Interviewer: How does a binder hold a surface that mixes greasy side chains, exposed backbone and charges of both signs? That is the problem at this site on a GAF domain-containing protein from Pseudorhodoferax sp. Leaf267.

The target sequence is: MLQYLGIAEALKDLSLHMPCRYAAIFEVQDGDLVNRYFHDKRGEPRPAFIARVPFKDSFCHLALRDGELRCANSATDSRMDYSPYKGLMLAYHAVPILDPQRSLKATLCVFDEEEVDLSDEQFARLALLASLLPPFLEAERQPGAWRARQP

The starting design, a 94-residue minibinder, is: SERERLLKILKQLSDEQSKDFFAFIADYLAEVAELLGDDEAAKDFEKLLDFVKSGTYDSETVEEFFEMLLNIFENHDFSYKLVFRRLRVILEQQ

Backbone model:
Amino acid sequence: MLQYLGIAEALKDLSLHMPCRYAAIFEVQDGDLVNRYFHDKRGEPRPAFIARVPFKDSFCHLALRDGELRCANSATDSRMDYSPYKGLMLAYHAVPILDPQRSLKATLCVFDEEEVDLSDEQFARLALLASLLPPFLEAERQPGAWRARQP
Amino acid sequence: SERERLLKILKQLSDEQSKDFFAFIADYLAEVAELLGDDEAAKDFEKLLDFVKSGTYDSETVEEFFEMLLNIFENHDFSYKLVFRRLRVILEQQ
Repeated sequence: MLQYLGIAEALKDLSLHMPCRYAAIFEVQDGDLVNRYFHDKRGEPRPAFIARVPFKDSFCHLALRDGELRCANSATDSRMDYSPYKGLMLAYHAVPILDPQRSLKATLCVFDEEEVDLSDEQFARLALLASLLPPFLEAERQPGAWRARQP
Repeated sequence: SERERLLKILKQLSDEQSKDFFAFIADYLAEVAELLGDDEAAKDFEKLLDFVKSGTYDSETVEEFFEMLLNIFENHDFSYKLVFRRLRVILEQQ
């Protein structure tokens, strides 16, 4: 599965089991959340604003702070009042990716422009993949034309 | 209670594992608090981290570290869900 197909294919597989249009991995860098992996069920270009989102503005920081975030509709969720993304992405469900030996600050999330809830089983599937990701994220950090390793 | 359950789990860890757990949680949440501009929470977690790093570990210090962590969570309204997720990671590394 993940060890044979890599992170991008695992994210696509996750997306197939989720009602949300998008699945992504974001990593904290220099006060921002930087998109490392992205999947759109429709295969359209990634929206430009997803590439890098300020940490304080993001929904992601709630997941990093509290260990999960389940939001079916940000437009009616007062927890999102601080964010300029409230109402632009209605559904947002996320868990932190916790590296046992490092201070990795990353999230695995599924989200949608429409209102979408997840069952407990669907959310548990999201959480399970997040728990498996750290060694593969480390292994895929290599120099390359499309993905550069930082010194 | 979740408090009592959590303390039972922490006491099952080796001294090294328990120290690593408290150091990780304090360091991780201090950085998250700093990124959010929550300077008071960040200072409290940094004090816990300093205390964990400076002391000789024994069974009484586990309970002391735990009480310090709980006070920070109560004062700043943090969730235990992150703590349980970290503990699961540690226990699965066996």

Designer: The target offers nonpolar surface at F55, L64, L98 and P100, a stretch from R65 to E68 that invites hydrogen bonds and ion pairs, and a positive charge at K105. The binder meets it mainly with its second and fifth helices and the loop before the fifth. All structures and binding changes here are a computational model's predictions, not observations.

Interviewer: Does the binder replacement pair L35->F/L82->Y improve binding, or is it a liability?

Designer: It's a major predicted liability. In the starting design, L35 rests against target F55, and L82 against target G67 and L98. With both enlarged to aromatics, the model finds no reliable way to seat the binder. Crowding is plausible, but neither replacement can be singled out. The starting design remains the running best.

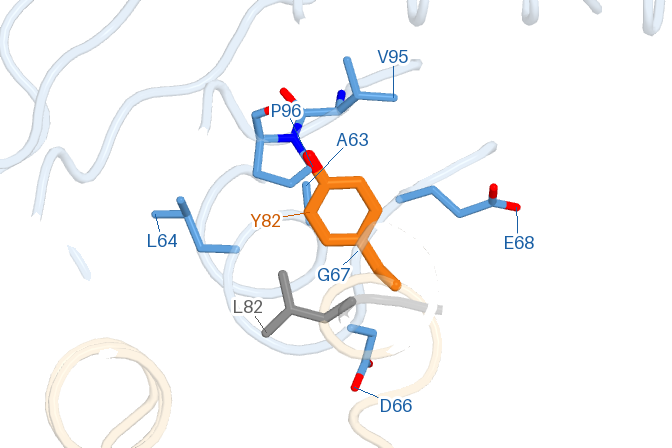
L82->Y, with the variant laid onto the earlier design's pose, near target L64, G67 and P96; the old side chain is gray, the new one orange and the target's residues blue. These views use one predicted model apiece and draw its polar contacts as dashes; some don't hold up in repeat predictions, and the text doesn't count them.

Interviewer: What's R86->W likely to do to binding?

Designer: Likely enhance it, the model predicts. On the fifth helix, R86 touches only target P100, whereas tryptophan spreads across L98, D99 and P100. Binder F24 also reaches P100, and V89 picks up target L98 as L82 lets go of it. A broad ring probably covers this loop's leucine and proline better than a flexible, charged chain does. This design becomes the running best.

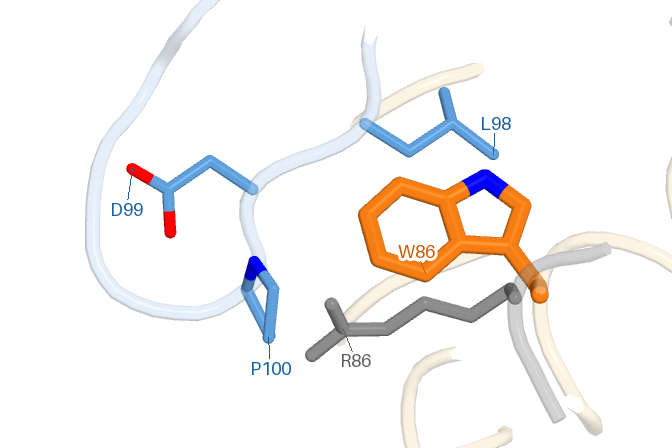
R86->W beside target L98, D99 and P100.

Interviewer: If the L82->I design were made, would it lose grip on the target?

Designer: No, its predicted grip stays about the same. Leucine touches target G67; isoleucine adds R65 and D66, with a backbone hydrogen bond to D66. Elsewhere, binder I90 meets target P100, but Y28 no longer leans on target L64. The gains and loss may cancel, and L82 stays.

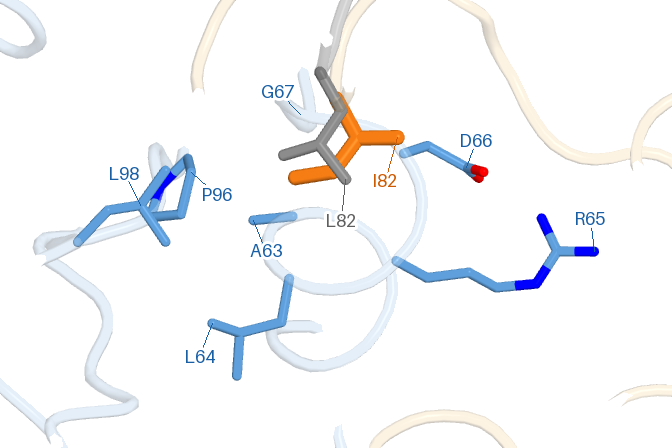
L82->I beside target R65, D66 and G67.

Interviewer: Is Y28->M/K81->R an improvement or a liability?

Designer: A severe liability, the model predicts. Y28, on the second helix, lies against target L64, L98 and K105 and hydrogen-bonds to the L64 backbone. Methionine keeps only the K105 contact. Arginine preserves the salt bridge from position 81 to target E68, so I suspect the missing ring, though the pairing leaves that unproven. Neither is kept.

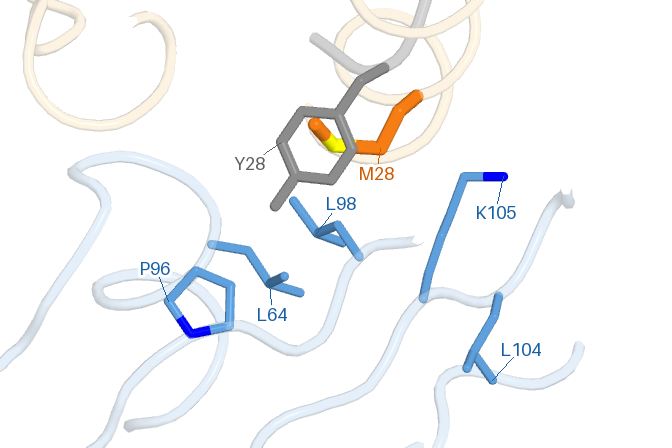
Y28->M among target L64, L98 and K105.

Interviewer: What would S79->N do to binding?

Designer: It's expected to diminish it. Serine and asparagine both touch target D66 from the loop before the fifth helix, so the contacts don't explain the drop. The running best keeps serine.

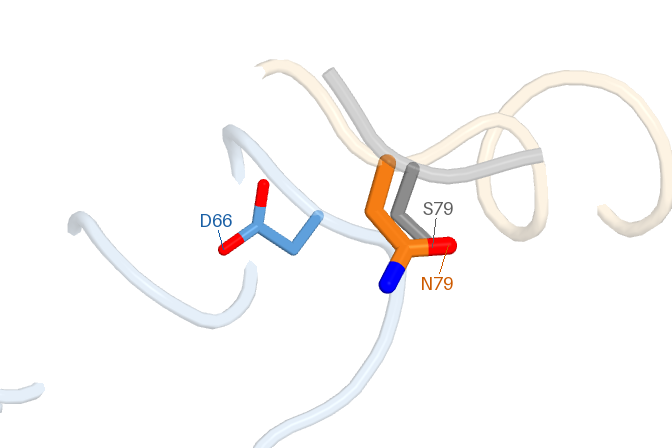
S79->N next to target D66.

Interviewer: Would F78->Y, next door, loosen the grip?

Designer: No, the expected grip hardly changes. Either ring lies against target R65, and the added hydroxyl finds no new partner, which may be why it earns nothing. F78 stays.

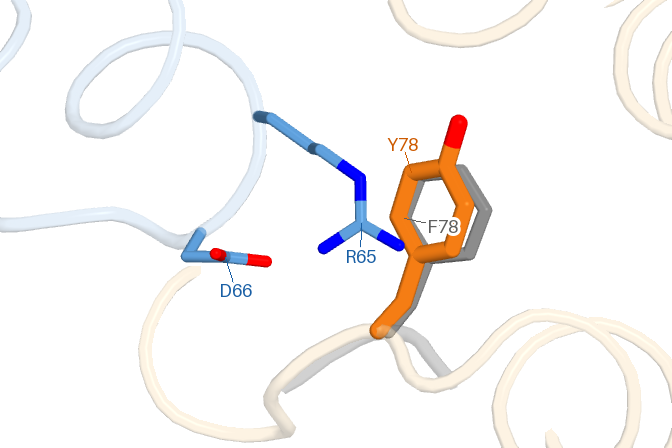
F78->Y near target R65 and D66.

Interviewer: Does E31->L help binding or hurt it?

Designer: It's predicted to hurt badly. E31, on the second helix, forms a salt bridge with target K105. Leucine still touches that lysine but cannot pair with its charge, and the bridge between binder R85 and target E68 disappears too. Nonpolar contact seems a poor substitute for the ion pair, so E31 stays.

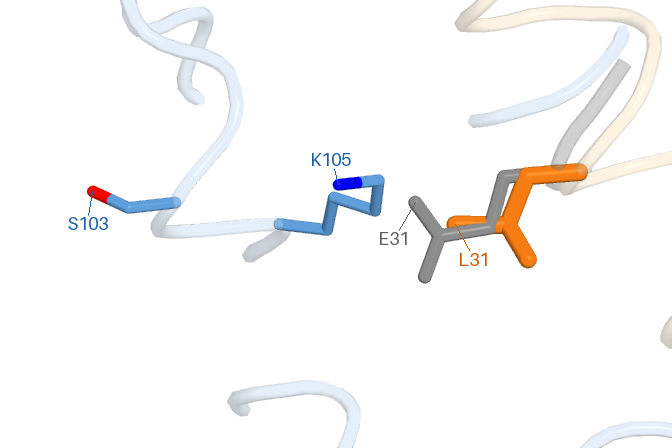
E31->L near target S103 and K105.

Interviewer: What's the likely effect of V89->F?

Designer: It's predicted to weaken binding. Valine, on the fifth helix, touches target L98 and P100, and phenylalanine adds D99. But binder W86 loses D99, and Q93 loses P100. The larger ring may be competing with its neighbours for the same small loop. Valine is retained.

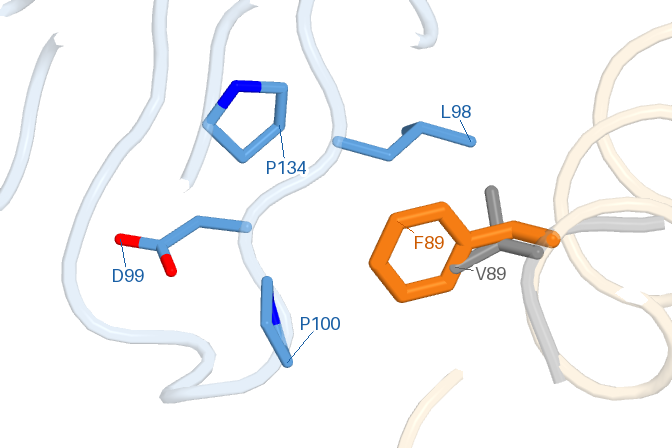
V89->F beside target L98, D99 and P100.

Interviewer: If Y28->K/L82->I were made, would it lose its hold?

Designer: Yes, its predicted hold loosens drastically, and no dependable bound arrangement emerges. L82->I alone is about neutral, which points to the lysine. It would remove the ring from target L64 and L98 and put a positive charge near target K105. The running best is unchanged.

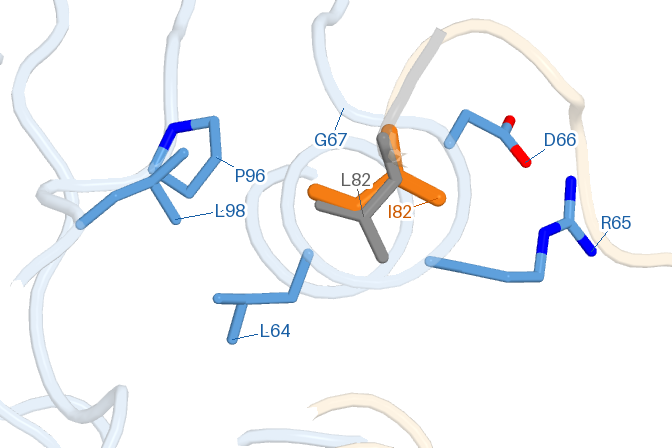
L82->I near target D66, G67 and L98.

Interviewer: Is E31->Y an asset or a liability?

Designer: A large liability in the prediction. Tyrosine touches target K105 and reaches the target's V28, but the salt bridge is gone. Binder V89 also loses target L98, and Q93 loses P100. Leucine and tyrosine differ greatly in shape and both fare poorly, suggesting that the negative charge is what matters. Glutamate stays.

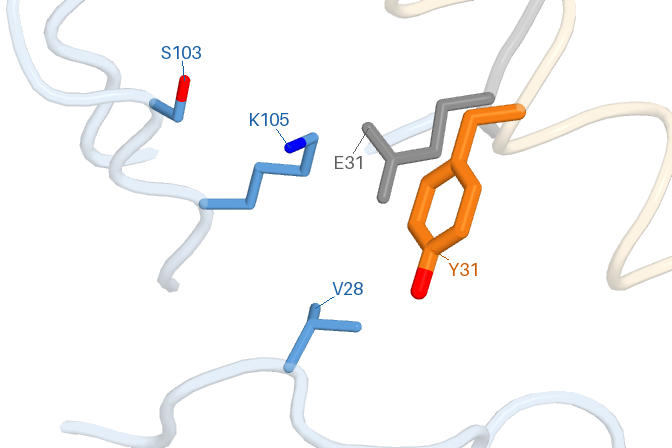
E31->Y among target V28, S103 and K105.

Interviewer: What is E16->K/Y28->G likely to do?

Designer: Predicted binding falls sharply; the model cannot settle on a convincing complex. E16 has no lasting contact with the target, while glycine strips away the whole Y28 side chain and may destabilize its helix. That makes glycine the likelier cause, although the charge reversal could contribute. Neither is carried forward.

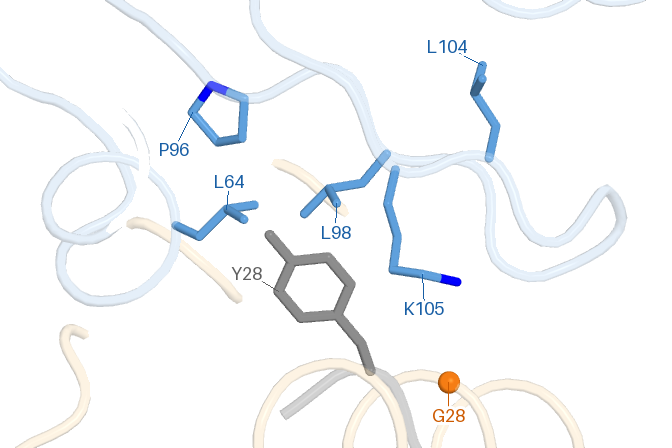
Y28->G near target L64, L98 and K105.

Interviewer: Would the grip slip with F24->Y?

Designer: No, the computed grip is much the same. F24, on the second helix, touches target P100, while tyrosine makes no persistent contact. That touch appears dispensable, but nothing is gained, so F24 stays.

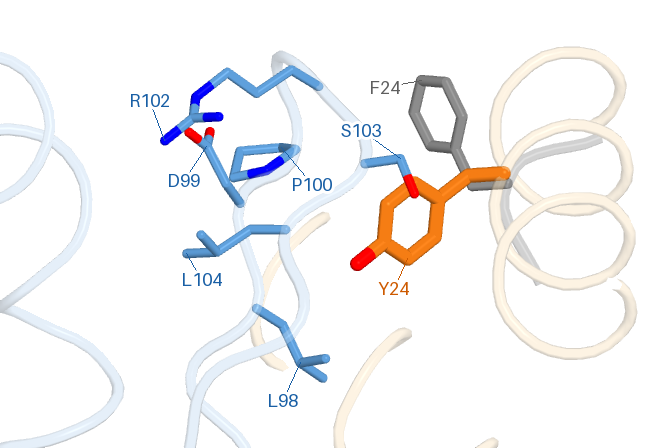
F24->Y near the target loop from L98 to L104.

Interviewer: Does Y28->F/F78->M improve binding, or set it back?

Designer: Neither; it's predicted to be neutral. Phenylalanine gives up the hydrogen bond to target L64 but still lies against L64, L98 and K105, and methionine still touches target R65. Binder D77 loses its hydrogen bond to R65, while V32 and L36 gain target F55 and K56, respectively. Those shifts could mask a cost, but the ring at 28 seems to matter more than its hydroxyl. The running best stands.

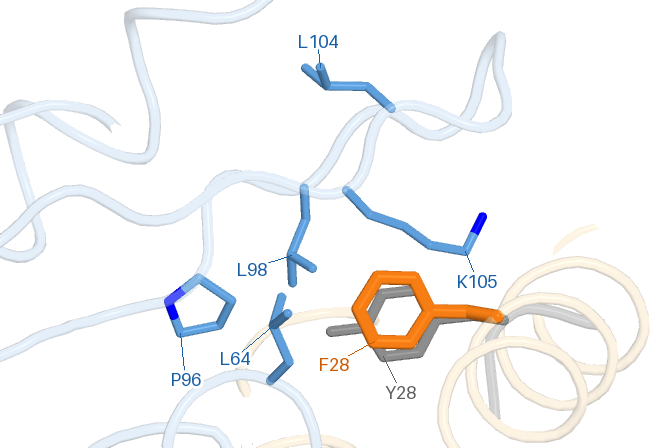
Y28->F among target L64, L98 and K105.

Interviewer: What should Y28->M/E31->Q do to binding?

Designer: It's expected to weaken it greatly, leaving no trustworthy placement on the target. Methionine removes the ring beside target L64 and L98, and glutamine keeps glutamate's shape without the charge that pairs with target K105. Either could be responsible, and both are dropped.

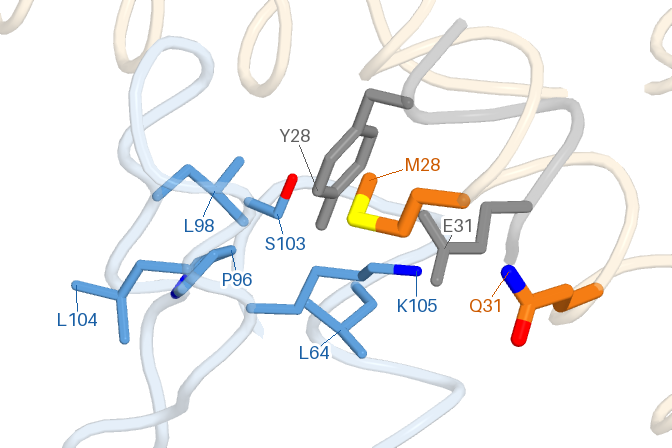
Y28->M/E31->Q near target L64, L98 and K105.

Interviewer: If Y80->L/W86->Y were made, would it lose grip?

Designer: No, its grip is predicted to tighten. Position 80, on the fifth helix, has no sustained target contact with either side chain. Tyrosine at 86 keeps target L98 and P100 but gives up D99. Binder F24, R85 and V89 also stop nestling against target P100, G67 and L98, respectively, so the contacts don't account for the gain. The smaller ring may fit better, or leucine may help the binder's own fold. Both enter the running best.

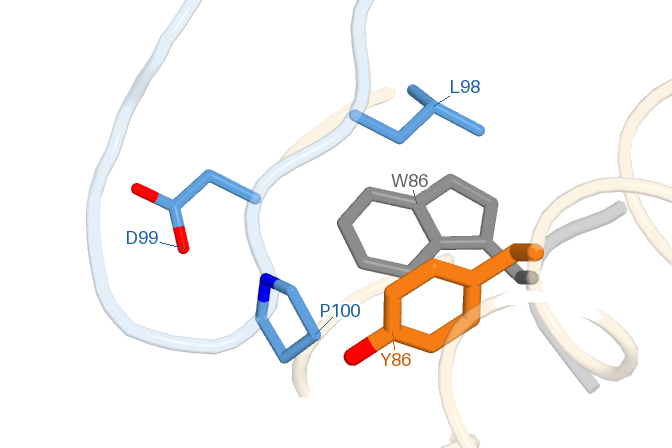
W86->Y beside target L98, D99 and P100.

Interviewer: Is L35->M/K81->L a benefit or a liability?

Designer: Neither; predicted binding is about level. Methionine keeps target F55 and adds the target's V28. Leucine at 81 still touches target E68 but loses the salt bridge, and the running best's backbone hydrogen bond from L82 to target D66 goes too. That bridge may be expendable, or methionine may compensate. The pair is not kept.

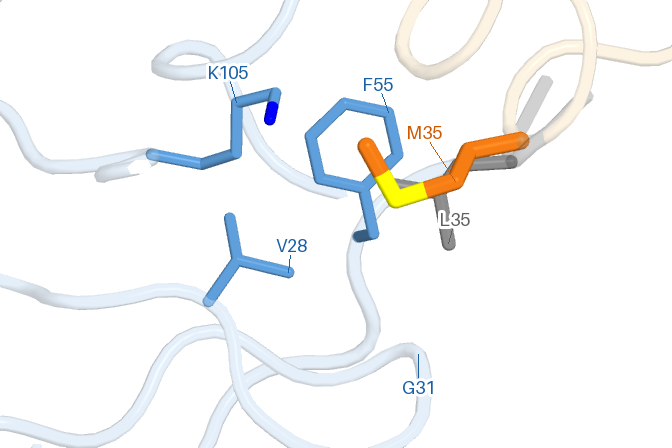
L35->M near target V28, F55 and K105.

Interviewer: Which design is best overall?

Designer: The one carrying Y80->L/R86->Y relative to the start. It is predicted to bind far better than the starting design, with a confidently modelled interface.

Its sequence is: SERERLLKILKQLSDEQSKDFFAFIADYLAEVAELLGDDEAAKDFEKLLDFVKSGTYDSETVEEFFEMLLNIFENHDFSLKLVFRYLRVILEQQ

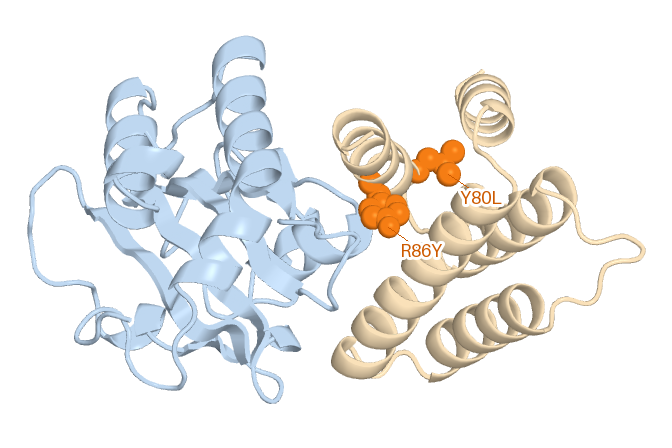
The whole final complex, with the target pale blue, the binder pale orange and the side chains that differ from the start as orange spheres.

Interviewer: So what does this target want from a binder?

Designer: The predictions favor an aromatic ring at binder position 28, against target L64, L98 and K105, and a negative charge at 31 to pair with K105. They also favor an aromatic at 86 over target L98 and P100, with tyrosine, accompanied by leucine at 80, doing best.

Around these, the favored design has leucines at 35 and 36 against target F55, an aliphatic residue at 82 beside target G67, and K81 and R85 pairing with target E68. Binder H76 and D77 hydrogen-bond through their backbones to target R65. Positions 24 and 78 appear more forgiving.

The predictions argue against losing the ring at 28 or the charge at 31, enlarging 35 and 82 to aromatics together, and trading the compact S79 or V89 for asparagine or phenylalanine, respectively. They favor a side chain matched to its patch in size and charge over one that simply touches more of the target.